Recognition of a Hymenobacteraceae putative endonuclease by an antibody Fv

The target, a putative endonuclease from Hymenobacteraceae: MASHNYFVYITTNPKRTTLYTGVTNDLPRRLKEHFLNSGNPASFAGKYFCYNLIYYERHTHVEHAIVREKEIKKWNRSKKEELINSFNPFWKFLNLEVEDE

The starting Fv: VH: EVQLVQSGAEVKKPGASVKVSCKASGYTFTSDYMYWVRQAPGQGLEWIGEIELLVGYLNFNEKFKSRATLTVDTSTSTAYLELSSLRSEDTAVYYCARGFFGEYWGQGTLVTVSS VL: DIQMTQSPSSLSASVGDRVTITCKASQNVYSRLAWFQQKPGKAPKGLIYSASYLLSGVPSRFSGSGSGTDFTLTISSLQPEDFATYYCQQNYGDENTFGQGTKVEIK

The predicted pose of the binder on its target:
């Protein structure tokens, strides 16, 4: 790989009550997949309409990103909120900021 | 500088409708969350409903759900609250607010409902 | 829906006093709480978001604390321009709701 671009991210539903944590090497494509999968009960993001990006962090090593994603998944909501508040204090949907097109 | 400028005061009779506008200026329309609040004379703040533009999400206080309509015209950066079947207890100042935590507020629109 | 109860309903204080206003939610709202200031005849003005973060341009004498159900707004040294009504608001529940307000008056 020429680029070390791995992202740990959090998405949410429109009311911002359900949080989904994921990891990817292509954040714009992954967000599009979540949106297209909306309402699909086979996935958590689809089942709960969690396709609005509110947090992301970049990692250069895939192993670090995976460990970080698993760590965040285990956090209670209050701790996830602390992370989001420090990065995105107004809880804006960030999908347009990360689009490459 | 972000500004929210609301339409002027209205006087209505019971049973009529009112449509209050809220125009944003001073920045690119990138935060699409807005909500509406009212304040009856001498009373506190009462939340009416919210709109999240990019995803088309609407939500209302149940008290207003059957009578309130929220819309946005993105070409003019203007949000609207329409309230139908007005009653005297709907007399209030109506405010728009922008941002998920109410970062920006309009100046308010007095709606008076009297026979 | 989630009820927000503020205490006290009103208070009298002198310039320089430390003022504390509390807000209690009927259910867990995590950190999804904002504080607003409103002067007579004016629109509300945001002060605090996400329970404890100051909005830009808000004086550092204002601070917010708490999480879950119990929240506090503190003015560390009351100034003449701080005489106003203060409201909390939660935005976690299905409906957003305001507290009933706390009027801060000069003694």
């Amino acid at each position: 790989m020429a680029s070390h671009n791995y992202f740990v991210y959090i998405t949410t539903n429109p009311k911002r009550t359900t949080l989904y944590t994921g990891v990817t090497n292509d954040l714009p494509r992954r967000l599009k997949e979540h949106f297209l999968n909306s309402g699909n009960p086979a996935s958590f993001a689809g089942k709960y309409f969690c396709y609005n990006l509110i947090y992301y962090e970049r990692h250069t090593h895939v192993e670090h990103a995976i460990v970080r994603e698993k760590e965040i998944k285990k956090w209670n909501r209050s701790k996830k909120e602390e992370l989001i508040n420090s990065f995105n204090p107004f809880w804006k949907f960030l999908n347009l900021e990360v689009e490459d097109e | 500088e972000v500004q929210l400028v609301q339409s002027g005061a209205e006087v209505k009779k019971p049973g009529a409708s009112v449509k209050v506008s809220c125009k944003a200026s001073g920045y690119t329309f990138t935060s699409d969350y807005m909500y509406w609040v009212r304040q009856a004379p001498g009373q506190g703040l009462e939340w009416i409903g919210e709109i999240e533009l990019l995803v088309g999400y609407l939500n209302f206080n149940e008290k207003f759900k059957s009578r309130a309509t929220l819309t946005v015209d993105t070409s003019t950066s203007t949000a609207y609250l329409e309230l139908s079947s007005l009653r005297s207890e709907d007399t209030a100042v109506y405010y728009c607010a922008r941002g998920f935590f109410g970062e920006y507020w309009g100046q308010g629109t007095l709606v008076t409902v009297s026979s | 829906d989630i009820q927000m109860t503020q205490s006290p309903s009103s208070l009298s204080a002198s310039v320089g006093d430390r003022v504390t206003i509390t807000c209690k939610a009927s259910q867990n709202v995590y950190s999804r709480l904002a504080w607003f200031q409103q002067k007579p005849g004016k629109a509300p003005k945001g002060l605090i978001y996400s329970a404890s973060y100051l909005l830009s341009g808000v004086p550092s004498r204002f601070s917010g604390s708490g999480s879950g159900t119990d929240f506090t707004l503190t003015i560390s040294s009351l100034q003449p321009e701080d005489f106003a009504t203060y409201y909390c608001q939660q935005n976690y529940g299905d409906e957003n709701t305001f507290g009933q307000g706390t009027k801060v008056e000069i003694k």

Antibody residues are marked HC (heavy chain) or LC (light chain), unmarked residues belong to the target, and numbering is sequential along each chain. All structures and binding effects described here were computed, not measured.

The site combined a basic loop, P14 to T17, an aromatic loop, P89 to F93, and a helical surface bearing R77, E81 and N85. In the starting model, HC E50 and HC E52 formed salt bridges with K15 and R16, respectively. CDR-H3 lay against F90 and W91, and CDR-L1 met the helix.

The mutation HC E52->Y, in CDR-H2, was predicted to destabilize the complex greatly. The glutamate had paired with R16 and rested against F93, whereas the variant could not be placed reliably on the target. Tyrosine has no charge to offer an arginine, so the loss of that pairing was a likely cause.

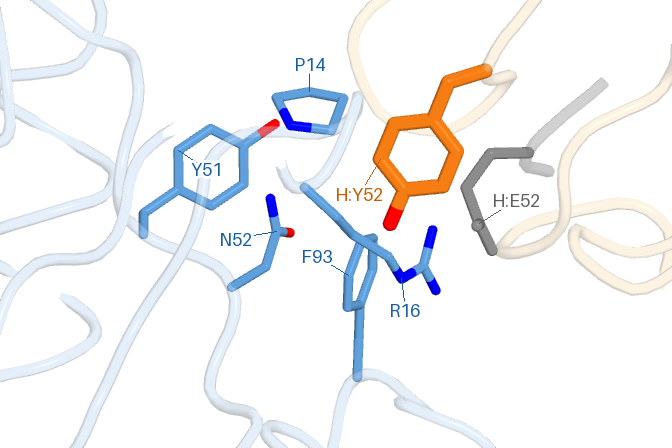
HC E52->Y near P14, R16 and F93, with the old side chain in gray, the new one in orange and target residues in blue. Dashes in these pictures mark polar contacts in a single prediction; the text follows the consensus of the predictions, so the two can differ.

Combining HC S31->V with LC Y30->E was also predicted to be strongly destabilizing. HC S31 had made no consistent contact, while the ring of LC Y30 had lain against R77 and E81. No dependable binding geometry emerged. Replacing that ring with an acid beside E81 may have been responsible, although the mutations were not tested separately.

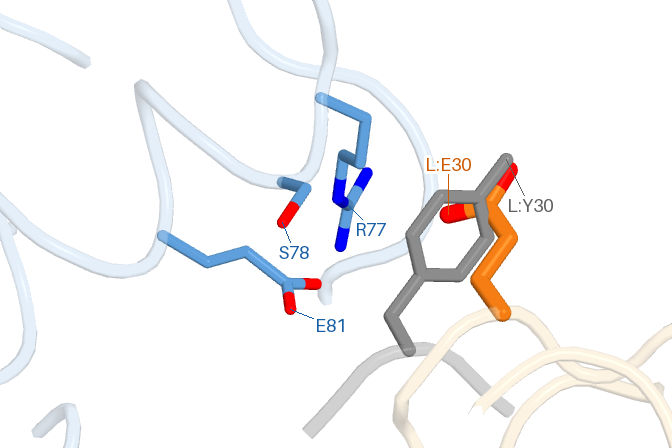
LC Y30->E beside R77, S78 and E81.

A variant with HC T30->R and LC G93->S was predicted to destabilize the complex. The serine in CDR-L3 kept the glycine's backbone hydrogen bond to K15, and the arginine reached L96 from a CDR-H1 position that had lacked a regular partner. HC L54 also gained contact with F93 and N95. These contacts did not explain the setback.

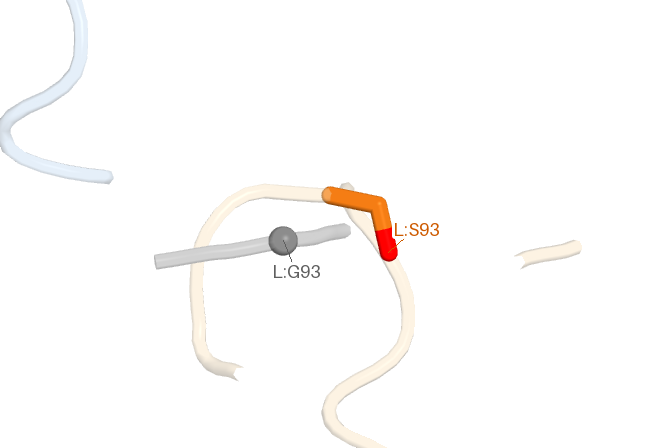
LC G93->S, with no target residue near enough to be drawn.

Together, HC E50->F and HC V55->T destabilized the modelled complex severely. The first removed the charge that had paired with K15, and the second put a hydroxyl where valine had met the nonpolar ring of P14. Either could have harmed recognition by CDR-H2, but the variant's position was too uncertain to tell.

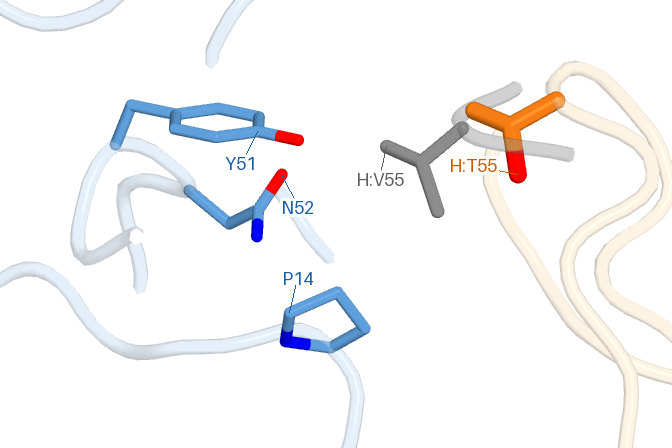
HC V55->T near P14, Y51 and N52, with the variant superimposed on the earlier design's pose.

The framework mutation LC Y49->F was predicted to stabilize the complex. Tyrosine had touched P89 and F90, whereas phenylalanine touched only F90. Elsewhere, HC L54 settled against F93 and LC Y92 against R77. Since only a hydroxyl had been removed, this hydrophobic patch appeared to prefer a nonpolar neighbour. The variant replaced the starting Fv as the working design.

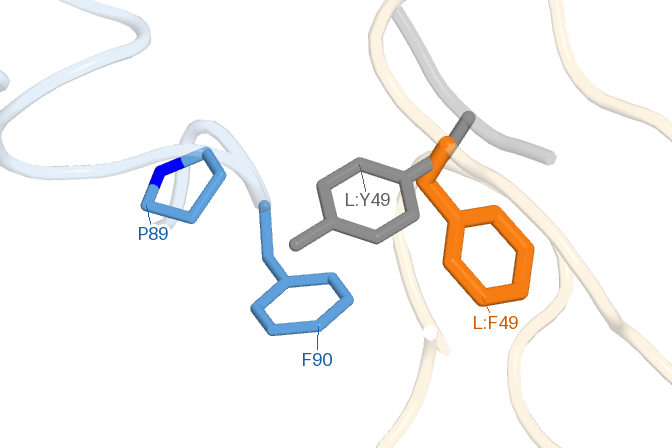
LC Y49->F beside P89 and F90.

On that background, LC S31->G with LC Y92->R was predicted to cause a large destabilization. The serine had hydrogen-bonded to E81 and N85, and the tyrosine had leaned on R77. The variant found no well-defined placement. Glycine lacks the serine's hydroxyl, and arginine would bring positive charge toward R77, so both mutations plausibly weakened recognition of the helix.

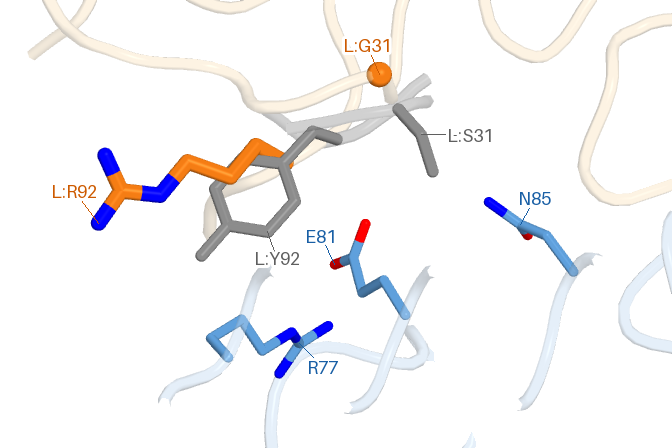
LC S31->G and LC Y92->R with R77, E81 and N85.

Pairing HC F100->Y with LC D94->Q was predicted to destabilize the complex markedly. The phenylalanine had contacted R16 and W91; tyrosine kept R16 and hydrogen-bonded to the K15 backbone, but lost W91. The glutamine made a backbone hydrogen bond to K15, which the aspartate had only grazed. The added polar contacts may have been poor compensation for nonpolar packing against W91.

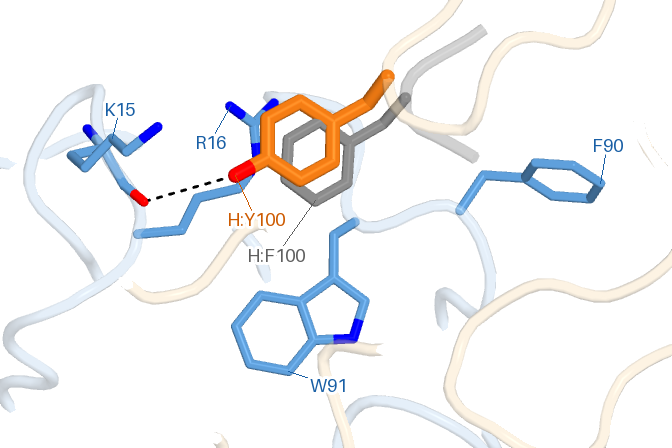
HC F100->Y among K15, R16, F90 and W91.

For HC F101->Y with LC R32->G, the prediction was again strong destabilization. HC F101 had nestled against F90 and W91. LC R32 had hydrogen-bonded to the backbone of K15 and R16 while touching E81 and W91. The variant gave no trustworthy arrangement to inspect, but glycine could not span the two loops as arginine had, and a hydroxyl may have suited the aromatic patch poorly.

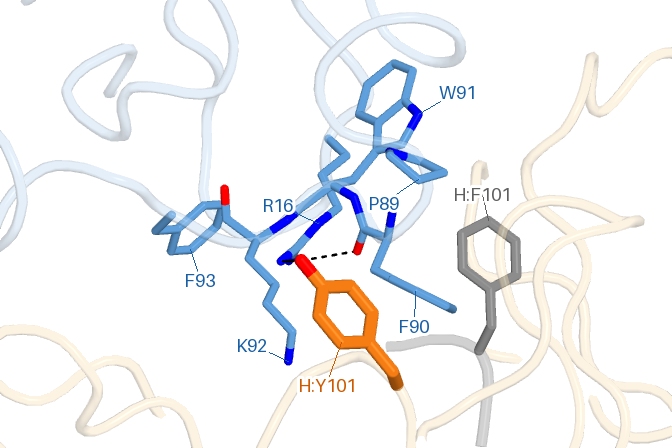
HC F101->Y near R16 and the loop from P89 to F93.

The CDR-H3 mutations HC F100->L and HC E103->M were predicted to stabilize the complex. Leucine preserved the contacts with R16 and W91, suggesting that an aromatic ring was unnecessary there. Methionine only brushed F90, against which glutamate had packed. LC F49 picked up P89, and LC Y92 left R77. Removing a charge beside F90 may have helped, though neither mutation could be credited alone. Both entered the working design.

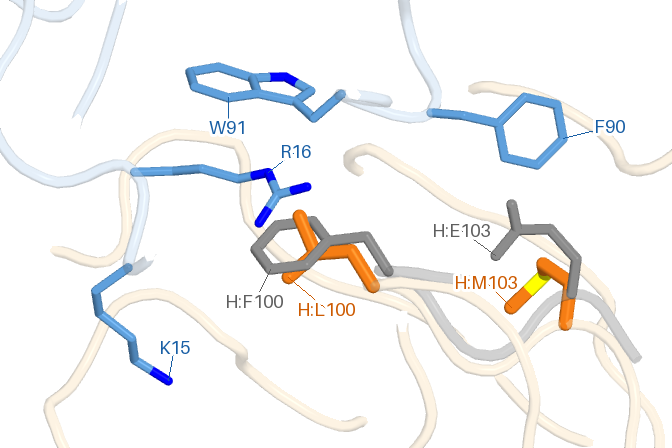
HC F100->L and HC E103->M with K15, R16, F90 and W91.

Introducing HC E52->I and LC F49->M greatly destabilized the predicted complex. Isoleucine contacted P14, giving up the glutamate's salt bridge to R16 and its contact with F93. Methionine held F90 but not P89. HC F101 also came away from F90 and W91, and LC R32 from W91. As with the earlier tyrosine, the result was consistent with a need for an acid at HC position 52.

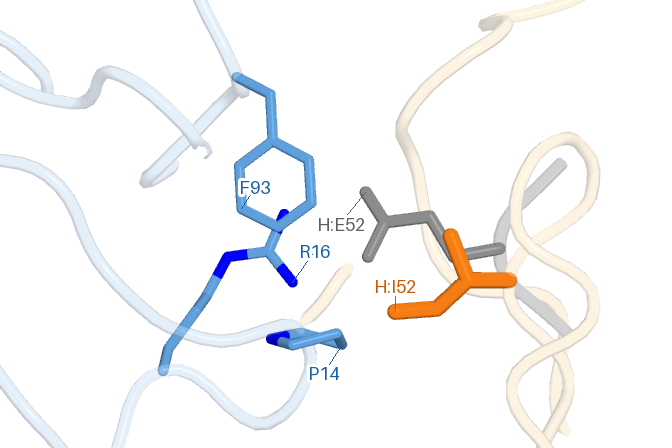
HC E52->I near P14, R16 and F93.

The variant carrying HC L54->F and HC F101->I was predicted to destabilize the complex substantially. The new phenylalanine lay against N95 and L96 instead of F93, and isoleucine retained F90 without reaching W91. The HC E52 salt bridge to R16 disappeared, as did the contacts of HC V55 with P14 and HC L100 with W91. Both replacements were hydrophobic, so shape evidently mattered as well.

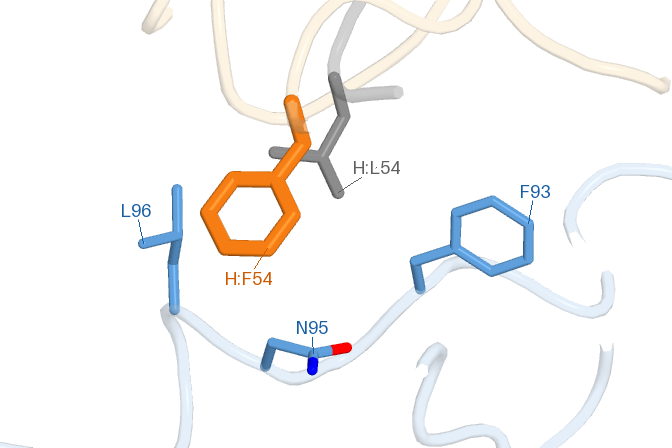
HC L54->F beside F93, N95 and L96.

LC S31->T left the predicted stability essentially unchanged. Threonine reproduced the serine's hydrogen bonds to E81 and N85, presumably because it retained a hydroxyl and its extra methyl group could be accommodated. LC Y92 gained contact with T17, while LC Y30 lost S78. The working design kept serine.

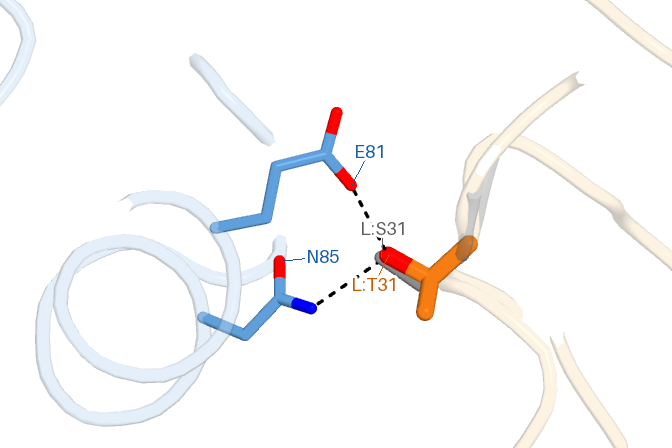
LC S31->T beside E81 and N85.

LC R32->D together with LC N96->W was predicted to be severely destabilizing. The arginine had linked the backbone of K15 and R16 with W91, and the asparagine had hydrogen-bonded to K15. The variant had no reliable bound orientation. Although LC R32 sat near the like charge of R77, neither variant that replaced it had benefited, suggesting that its contacts outweighed any repulsion. Both, however, carried a second mutation.

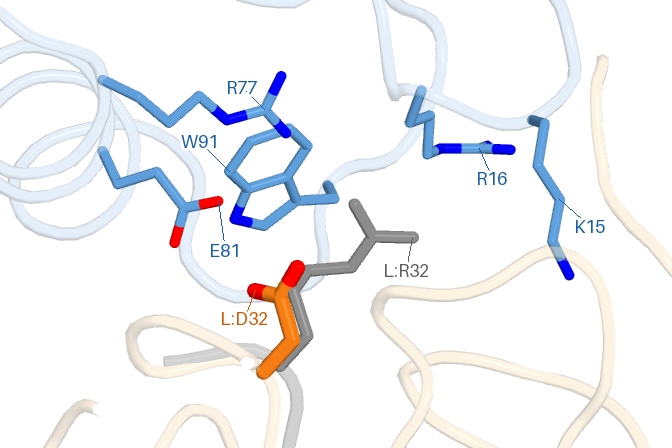
LC R32->D among K15, R16, R77, E81 and W91, with the variant superimposed on the earlier design's pose.

Combining HC Y33->Q with LC F49->A was predicted to stabilize the complex. Glutamine, like tyrosine, only skimmed R16, and alanine kept F90 while releasing P89. Around them, HC D32 met K92, HC M103 closed on F90, and LC S50 hydrogen-bonded to N85 as LC Y53 withdrew from it. The smaller side chains may have let their neighbours settle differently, but their separate contributions were unknown. Both were carried into the working design.

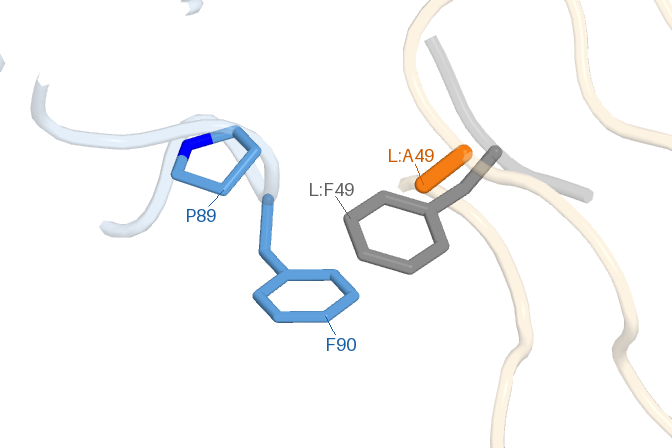
LC F49->A beside P89 and F90.

On its own, LC N96->W was predicted to destabilize the complex. The asparagine's hydrogen bond to K15 vanished, and tryptophan made no lasting contact in return. HC E50 also lost its salt bridge to K15, although HC Y57 now touched the lysine. The bulky ring probably disrupted the polar surroundings of the lysine's charge.

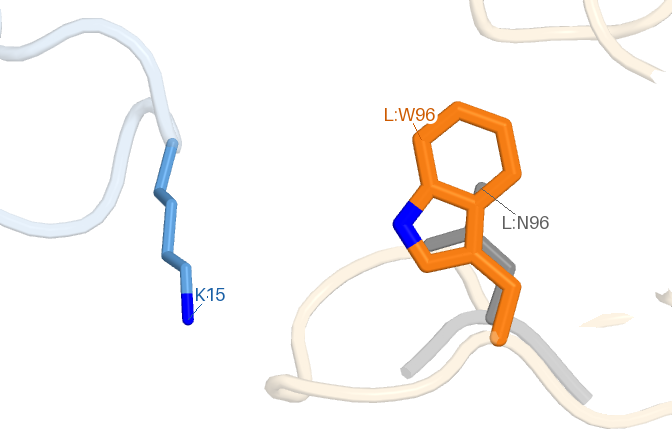
LC N96->W near K15.

HC T30->I was predicted to be about neutral for stability. Isoleucine rested against L96, which threonine had scarcely reached, but this extra hydrophobic contact brought no evident benefit. The mutation was not retained.

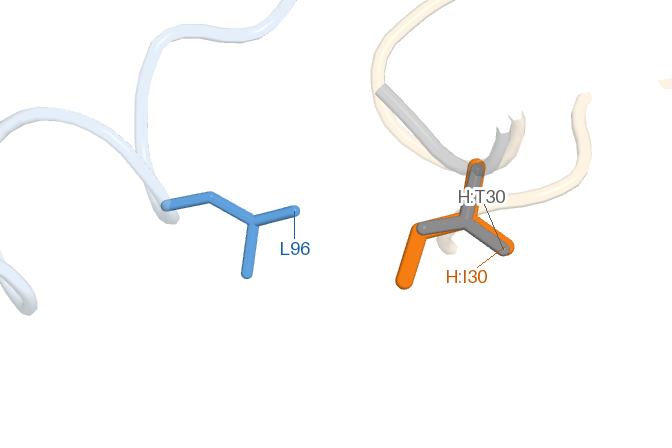
HC T30->I beside L96.

The best design overall carried HC Y33->Q, HC F100->L, HC E103->M and LC Y49->A, the last reached by way of phenylalanine. Its interface was modelled with confidence, and its complex was predicted to be far more stable than the starting one.

Its sequence was: VH: EVQLVQSGAEVKKPGASVKVSCKASGYTFTSDQMYWVRQAPGQGLEWIGEIELLVGYLNFNEKFKSRATLTVDTSTSTAYLELSSLRSEDTAVYYCARGLFGMYWGQGTLVTVSS VL: DIQMTQSPSSLSASVGDRVTITCKASQNVYSRLAWFQQKPGKAPKGLIASASYLLSGVPSRFSGSGSGTDFTLTISSLQPEDFATYYCQQNYGDENTFGQGTKVEIK

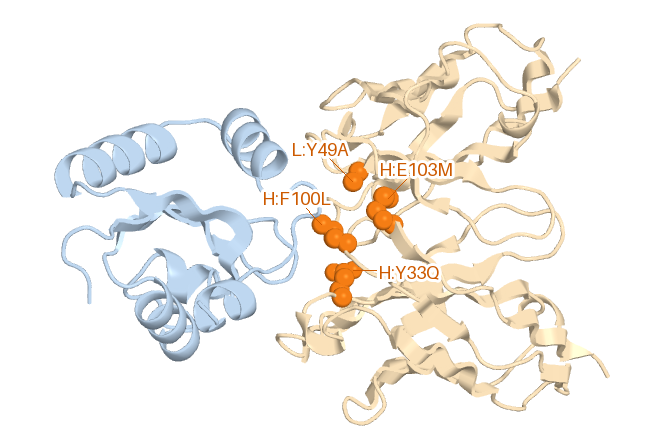
The whole final complex, with the target in pale blue, the Fv in pale orange and side chains that differ from the start as orange spheres.

For the target's basic loop, the predictions favored acids at HC 50 and HC 52, facing K15 and R16, and a compact polar residue such as asparagine at LC 96. Arginine at LC 32 tied that loop's backbone to W91. The helix was best served by tyrosine at LC 30 and a small hydroxyl-bearing residue, serine or threonine, at LC 31.

Around F90 and W91, the predictions favored nonpolar side chains of suitable shape: leucine at HC 100, phenylalanine at HC 101 and methionine at HC 103. Alanine sufficed at LC 49 when accompanied by glutamine at HC 33. Many of these preferences rested on paired mutations; the clearest changes to avoid were tyrosine at HC 52 and tryptophan at LC 96. More broadly, variants that surrendered a salt bridge to K15 or R16, or packing against W91, fared worse in the predictions even when they gained contacts elsewhere.